# A minibinder against a DUF6985 domain protein

The target is a DUF6985 domain-containing protein from Gemmatimonadaceae.

Target sequence: MGLFGPDPYTDAHFGVFTRRRGVWIARTALPGLGTVELCVAGDRKAPNQPSLALAHEAALQYRALREEIGRLLFEHLEPYADAVREGELEADAFNPAALRGPDDVWSHVEVLAVHVDTARQSFPIEVQVQVAWDEEHTLGLRIRDGRLVELCGSVLPPSA

Starting binder: NDEEIRRVEEILRVLRAALANMTIHVDPSAVSREEMADERRRWRFLARLWPRYKKRYRQLRRRQ

Co-folded model of the target and the binder:
């Protein structure tokens, strides 16, 4: 181990993980999600094997939930769209009122990270996204056993 | 009018934190349907206040 933490961990599928802030992080392409930060729980030596195994399923589970996630994100967008329609929000670079339904959200959603931790029984998978209509927050899409459980309003503490 | 600008800035900070702390459940095994409906009502209410106060803030800054 080096002075600044444990040695990197190489996975045949995801590539090189480095340990940062108590998790193992790899920048990797996940099918249908693009290049993201894959964050896997583990001790100082390696990602824990149950969480790494679950990470292989995370993209598939996320994609299987696409229609449900699209509906939830469109619902999340609707107050902002209403505000534009009523003149309360200016539609500068992005107009949420122009989106007609759940399928339209996807060109305005960016997956930043996928967190996997089997010890977090309530939501072992969290897909963290940025949406064009809420620049203030990174949203957490929380998944357990192939089911969408909840939307977290922000995965990061609010700015002061 | 500096007092009003500061008051609106404080309201925006509170709203940003409230929106950040929202959790919207979709799994009925975790919370009741009534509870999920309440969460969505609170979300829509808070999410509409944010642009209203942002608009007021911009108007106040333009008039200075």
């Amino acid at each position: 181990m080096g002075l600044f933490g444990p040695d990197p961990y190489t996975d045949a599928h995801f590539g090189v993980f480095t340990r940062r802030r108590g998790v193992w992080i790899a920048r990797t392409a996940l099918p249908g999600l693009g290049t993201v930060e894959l964050c896997v729980a583990g001790d100082r030596k390696a990602p824990n094997q149950p969480s790494l195994a679950l990470a292989h399923e995370a993209a598939l589970q996320y994609r299987a939930l696409r229609e449900e996630i699209g509906r939830l994100l469109f619902e999340h967008l609707e107050p902002y769209a209403d505000a534009v329609r009523e003149g309360e929000l200016e539609a500068d670079a992005f107009n949420p009122a122009a989106l007609r339904g759940p399928d339209d959200v996807w060109s305005h959603v960016e997956v930043l990270a996928v967190h996997v931790d089997t010890a977090r029984q309530s939501f072992p998978i969290e897909v963290q996204v940025q949406v064009a209509w809420d620049e203030e927050h990174t949203l957490g899409l929380r998944i357990r056993d192939g089911r969408l459980v909840e939307l977290c309003g922000s995965v990061l503490p609010p700015s002061a | 009018n500096d007092e009003e600008i500061r008051r609106v800035e404080e309201i925006l900070r509170v709203l940003r934190a409230a929106l950040a702390n929202m959790t919207i459940h979709v799994d009925p095994s975790a919370v009741s349907r009534e509870e999920m409906a309440d969460e969505r009502r609170r979300w829509r209410f808070l999410a509409r206040l944010w642009p209203r106060y942002k608009k007021r803030y911009r108007q106040l800054r333009r008039r200075q």

Every structure and every change in binding described here is a computed prediction, not a measurement.

## The end of helix 1 and the face of helix 2

Basically, Ala20→Glu pushes predicted binding sharply downward. The binder's Ala20, in helix 1, makes a backbone hydrogen bond to target Ser154 and rests against Pro158. Glutamate reaches target His137 and still touches Ser154, but loses both original interactions. A long, charged side chain probably disturbs this close backbone approach.

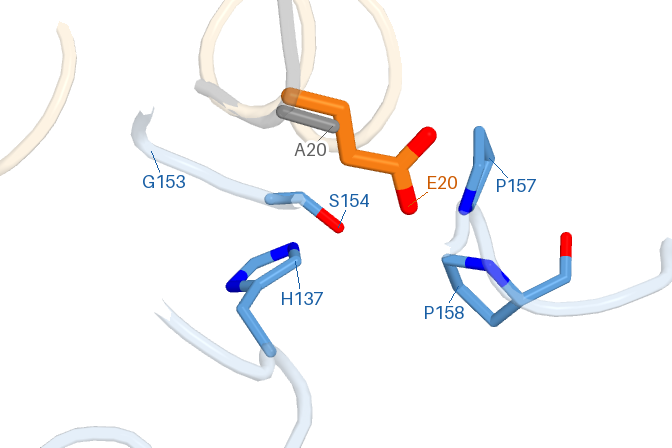
Ala20→Glu near target His137, Ser154 and Pro158, with the old side chain gray, the new one orange and target residues blue. Only one of the repeated predictions is pictured each time, with dashes for its possible hydrogen bonds; only those that persist from model to model count as bonds in the text.

With Ile24→Phe/Arg44→Leu/Arg48→Gly/Arg52→Trp applied, modelled binding is greatly reduced. The mutant has no reliable placement, so only the old contacts can guide us. Binder Ile24 pairs with target Leu151, while the helix 2 arginines form salt bridges to target Glu75, Glu86 and Glu88. Stripping positive charge from opposite this acidic surface is a plausible cause.

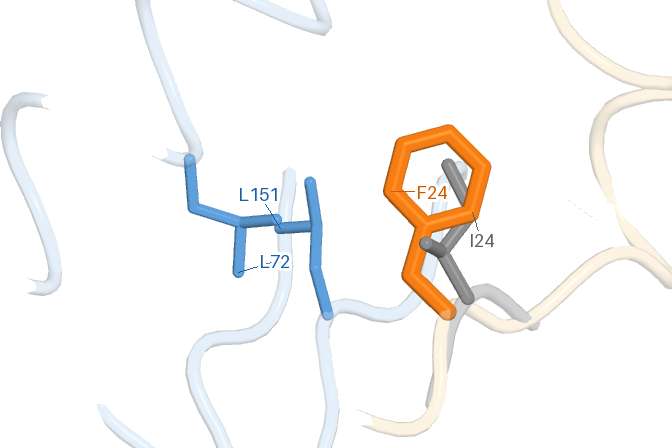
Ile24→Phe beside target Leu72 and Leu151.

Arg44→Tyr renders the binder more potent at binding the target, by prediction. Tyrosine gives up the salt bridge to target Glu75, but keeps Pro79, lies along Glu78 and hydrogen-bonds to Asp82. A ring with a polar tip seems to suit this exposed stretch of target helix. This mutant becomes the template.

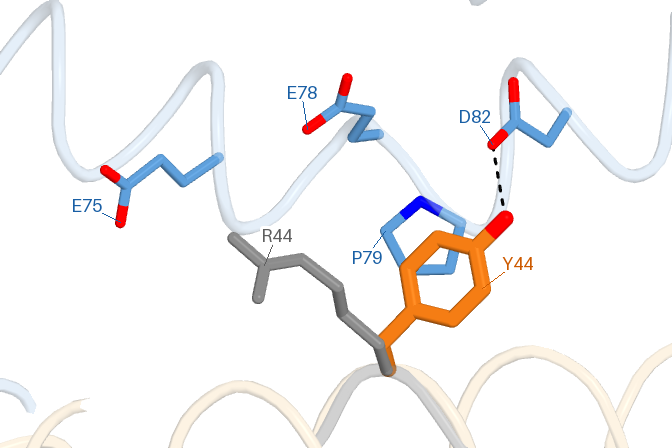
Arg44→Tyr with target Glu75, Glu78, Pro79 and Asp82.

Next is Arg40→Tyr/Tyr44→Arg/Ala47→Leu/Pro51→Gln, and the predicted call is much weaker binding. No dependable complex emerges. The edits remove binder Arg40's salt bridge to target Glu75, undo the tyrosine, and enlarge compact residues facing target Pro79, Tyr80, Ala83 and Leu89. Crowding may contribute, but the effects cannot be separated.

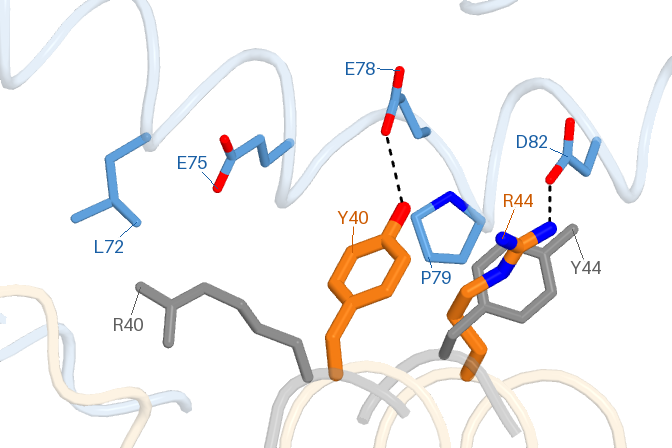
Tyr44→Arg and Arg40→Tyr along target Glu75, Glu78, Pro79 and Asp82.

## The binder's loop and the target's acidic rim

Carrying Ala17→Val/Leu19→Asp/Ala20→His/Asp27→Tyr, the binder is expected to bind much less readily. Binder His20 finds the backbone of target Leu156 but loses the bond to Ser154. In the binder's loop, Tyr27 reaches target Glu68 and Arg147 at the expense of the Arg144 salt bridge and Val149 backbone pairing. Positions 17 and 19 keep their partners, so I suspect the lost backbone bonds.

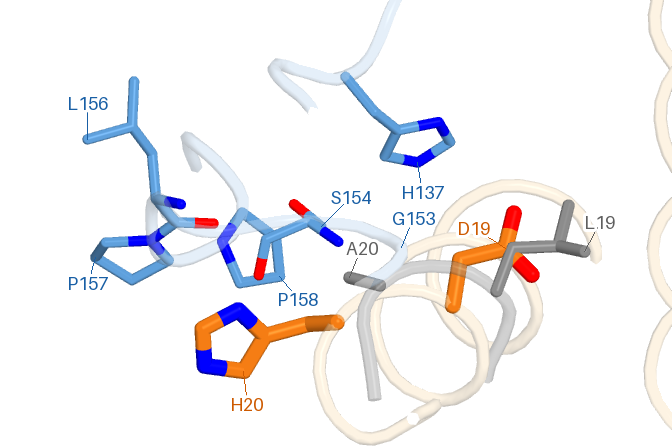
Ala20→His and Leu19→Asp near target His137, Ser154, Leu156 and Pro158.

Predicted affinity after Arg48→Phe is greatly reduced. Phenylalanine still covers target Asp82, Ala83 and Glu86, but leaves Pro79 and cannot replace the salt bridges to Glu86 and Glu88. As this is a lone edit, it argues strongly that this acidic rim needs arginine's charge and reach.

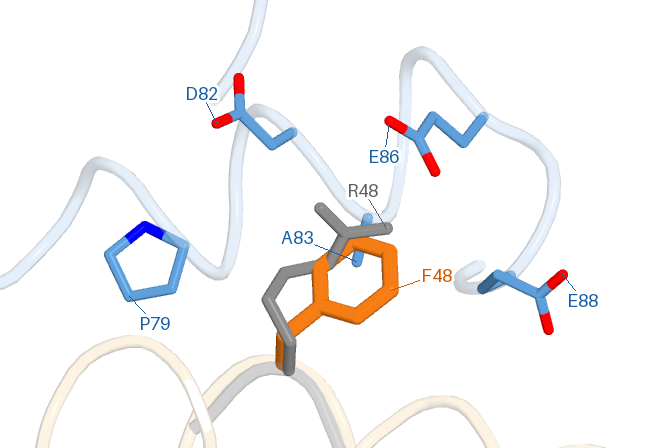
Arg48→Phe among target Pro79, Asp82, Ala83, Glu86 and Glu88.

Val26→Ala basically leaves modelled binding where it is. This binder loop residue loses its side-chain contacts with target Leu72 and Val149, yet keeps Leu148 and the backbone bond to Val149. The main chain apparently matters more here, and the template keeps valine.

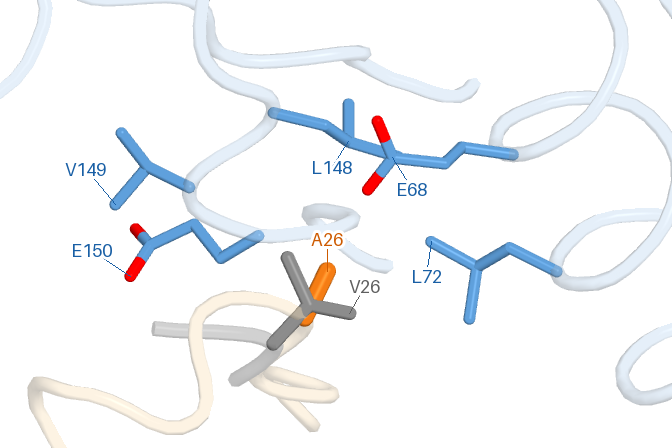
Val26→Ala beside target Leu72, Leu148 and Val149.

With Asp27→Val/Tyr44→Met/Ala47→Gln/Arg48→Ser applied, predicted binding falls steeply. The model cannot settle on a docking arrangement. The new side chains cannot reproduce the salt bridges from binder positions 27 and 48, or tyrosine's hydrogen bond to target Asp82. Losing Arg48 could explain much of this, given the phenylalanine result.

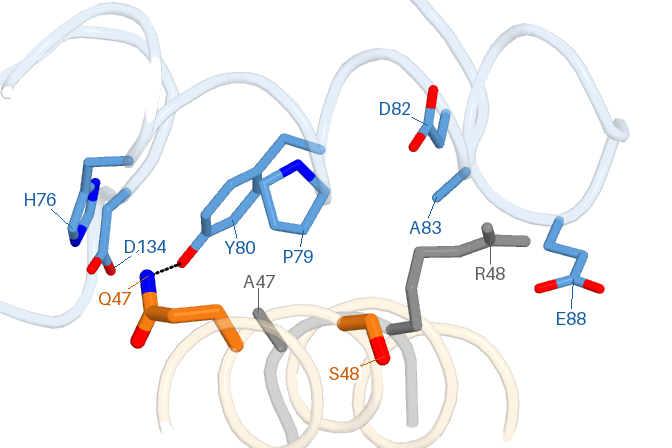
Arg48→Ser and Ala47→Gln opposite target Pro79, Tyr80, Asp82 and Glu88.

## Around target His76 and Leu89

Trp43→His makes the binder a stronger predicted partner. Tryptophan spreads from helix 2 across target His76, Pro79 and Tyr80, whereas histidine touches only His76 and hydrogen-bonds to it. Binder Ile24 also regains a contact with target Leu151 that lapsed when Tyr44 arrived. A well-placed polar group seems worth more here than bulk, and His43 joins the template.

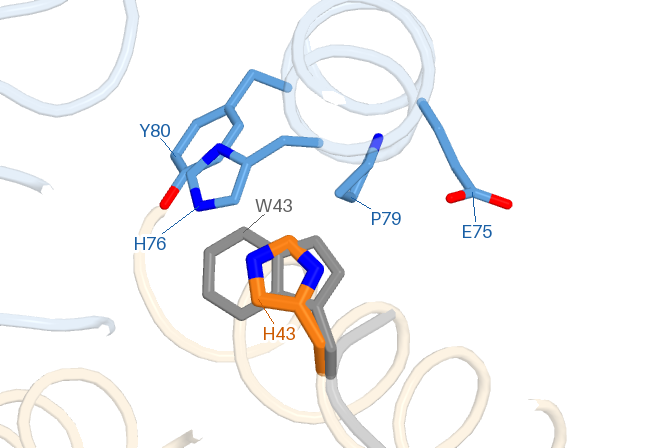
Trp43→His against target His76, Pro79 and Tyr80.

For Pro51→Ala, the predicted call is essentially no change. Alanine keeps target Leu89 and lets go of Ala83. Meanwhile binder Trp50 reaches target Tyr80, and binder Arg58 and Arg62 pair with target Glu90. Alanine generally suits a helix better than proline, but these adjustments bring no net gain, and the edit is set aside.

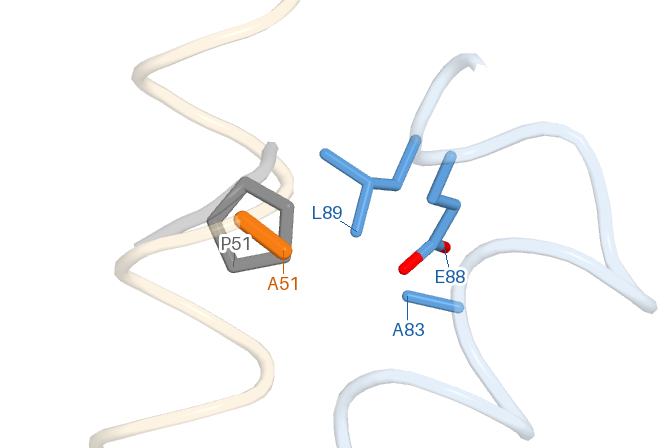
Pro51→Ala near target Ala83, Glu88 and Leu89.

Given Ala17→Asp/Leu19→Ile/Thr23→Val/Pro51→Ala, the binder is expected to bind more readily. Its Asp17 now rests on target Pro158, while Ile19 and Val23 keep their predecessors' partners, His137 and Glu150. Binder Trp50 settles against target Tyr80 and Leu89 and hydrogen-bonds to Glu136. Since Ala51 alone is neutral, the gain presumably needs at least one other edit, though none is isolated. All four enter the template.

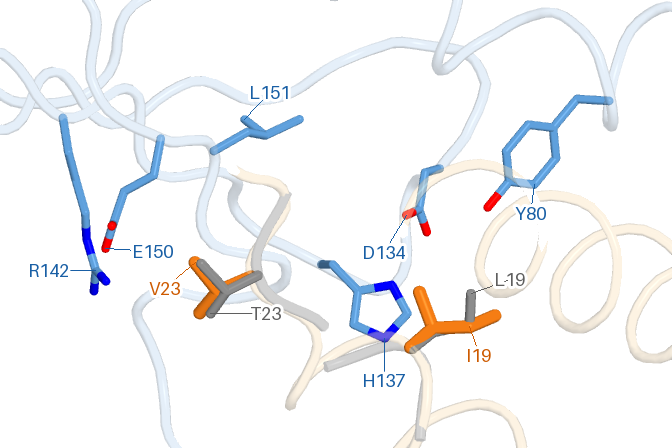
Leu19→Ile and Thr23→Val near target His137, Arg142 and Glu150.

Computed affinity after Ile24→Phe is about unchanged. In the binder's strand, phenylalanine keeps the pairing with target Leu151 and extends to Leu72 and His76. There is room for a ring but no evident reward, so isoleucine stays. This also points to the arginine edits as the likelier trouble in the earlier Phe24 mutant.

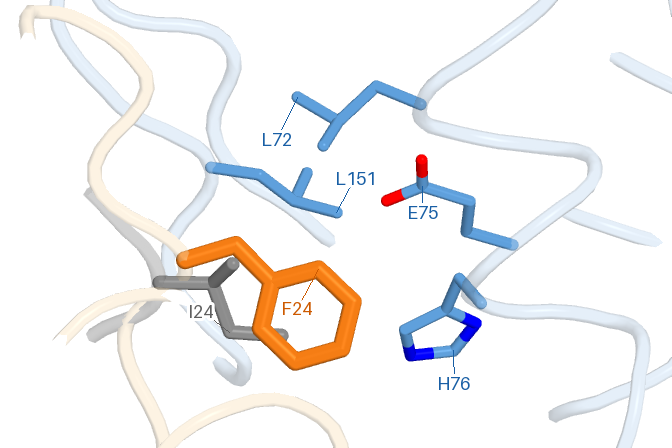
Ile24→Phe among target Leu72, His76 and Leu151.

Basically, Ala20→Val/Ala47→Gly/Ala51→Glu/Arg52→Asp drives predicted binding far down. The binder shifts, carrying Val20 from target Ser154 over to His76, Pro79 and Tyr80, and the edited helix 2 positions lose steady contact. Placing acids near target Glu88, formerly Arg52's salt-bridge partner, probably adds repulsion.

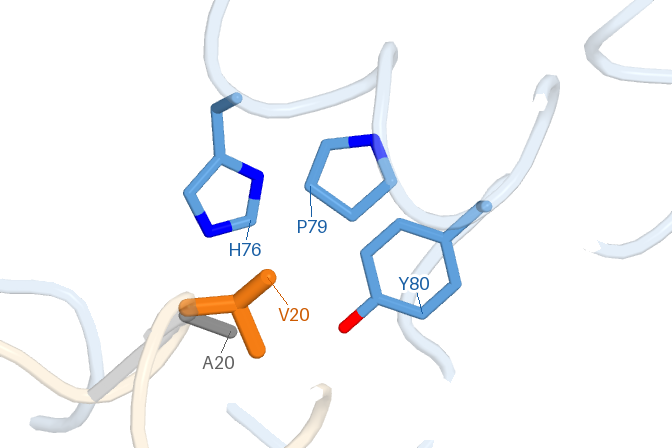
Ala20→Val with target His76, Pro79 and Tyr80, the template superposed on the mutant's pose.

## The helix 2 tail and the strand edge

With Arg58→Tyr applied, binding is presumably maintained, according to the model. Arginine bonds to the backbone of target Glu88 and pairs with Glu90, while tyrosine makes no lasting contact. Binder Lys55 picks up a bond to the backbone of target Gly87, perhaps compensating. This peripheral salt bridge looks dispensable, although the template retains it.

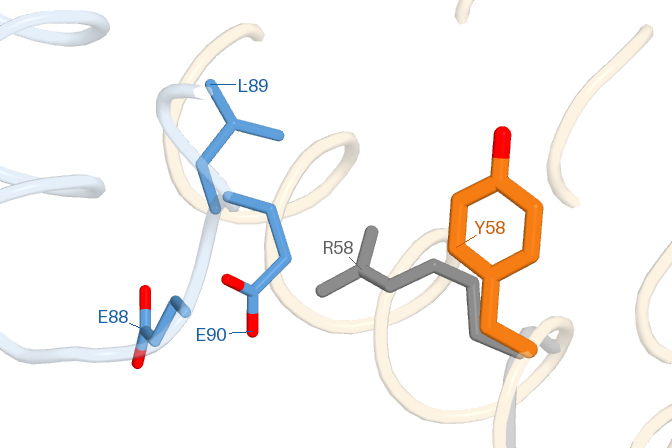
Arg58→Tyr beside target Glu88, Leu89 and Glu90.

Val23→Ser renders the binder neither more nor less potent in the prediction. Serine stays against target Glu150 and adds a hydrogen bond, which may merely replace one to water. This strand position seems to accept polar and nonpolar side chains alike, and valine is kept.

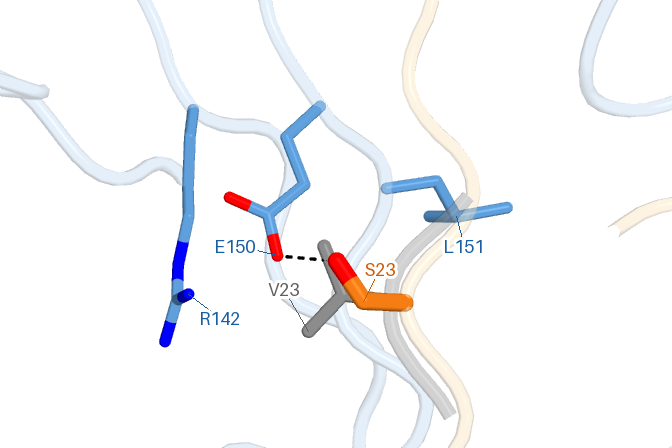
Val23→Ser near target Arg142, Glu150 and Leu151.

Turning to Ile24→Val, the predicted call is little change in binding. The shorter side chain loses touch with target Leu151, but the backbone bond survives. Together with phenylalanine, this suggests that strand pairing matters more than side-chain size. The template is unchanged.

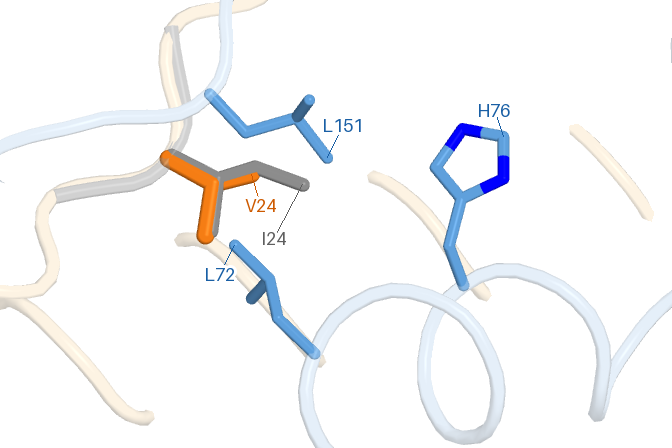
Ile24→Val with target Leu72, His76 and Leu151.

Bearing Arg16→Thr/Ile24→Ser/Ala51→Gly/Lys55→His, the binder is expected to bind less readily. Its Thr16 keeps target His137 but loses Glu136, Ser24 retains only the backbone pairing, and Gly51 just grazes target Glu88 and Leu89. Binder His55 spreads along target Glu88 to Glu90, while Trp50 loses its bond to Glu136. Several small losses may be adding up.

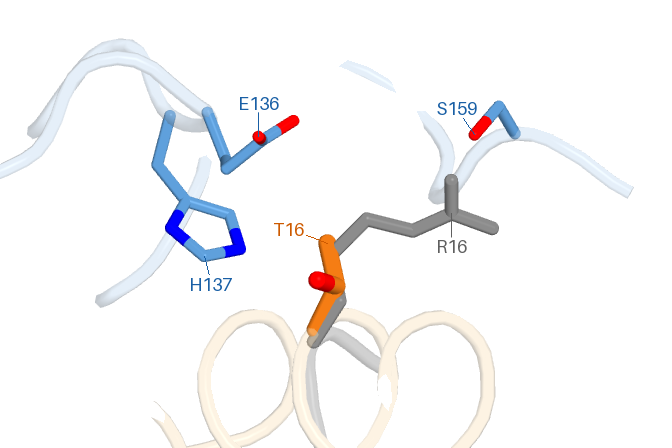
Arg16→Thr near target Glu136, His137 and Ser159.

Predicted affinity after Ala20→Pro/Asn21→Ala/Tyr44→Phe/Ala51→Asp is sharply reduced. No trustworthy complex forms in the model. Proline lacks an amide hydrogen and could distort the binder backbone beside target Ser154, phenylalanine cannot hydrogen-bond to target Asp82, and aspartate puts a charge against target Leu89. Any of these could contribute.

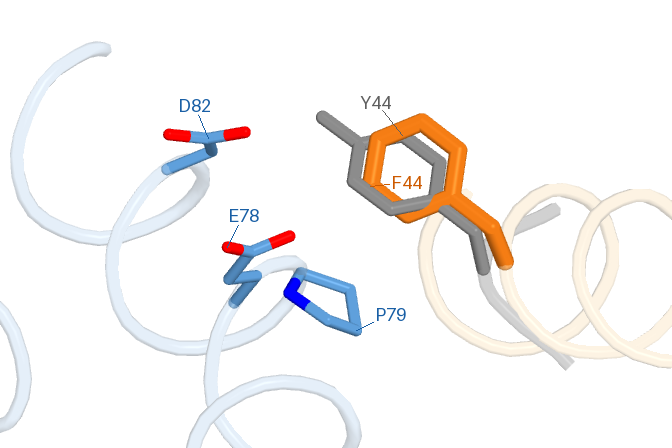
Tyr44→Phe with target Glu78, Pro79 and Asp82, the mutant superposed on the template's pose.

## What this target wants

The best design carries Ala17→Asp/Leu19→Ile/Thr23→Val/Trp43→His/Arg44→Tyr/Pro51→Ala. It is predicted to bind far better than the starting binder, with a confidently modelled interface.

Final binder: NDEEIRRVEEILRVLRDAIANMVIHVDPSAVSREEMADERRRHYFLARLWARYKKRYRQLRRRQ

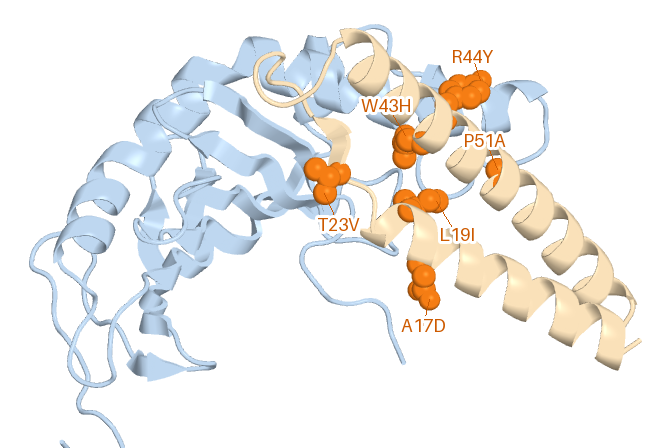
The whole complex, with the target pale blue, the binder pale orange and side chains that differ from the start as orange spheres.

The predictions favor backbone pairing from binder positions 20, 22, 24 and 26 to target Ser154, Gly153, Leu151 and Val149. Alanine is preferred at 20, where glutamate alone is very costly. Positions 23, 24 and 26 tolerate the single changes tried.

On binder helix 2, they favor His43 bonding to target His76, Tyr44 lying over Pro79 and reaching Asp82, and especially Arg48 bridging Glu86 and Glu88. Binder Trp50 against target Tyr80 and Leu89, compact residues at 47 and 51, and the charges of Asp27, Arg40 and Arg52 also look worth keeping, though that evidence is less direct. They disfavor enlarging position 20, removing the charge at 48 and, more tentatively, placing acids opposite the target's glutamate-rich rim.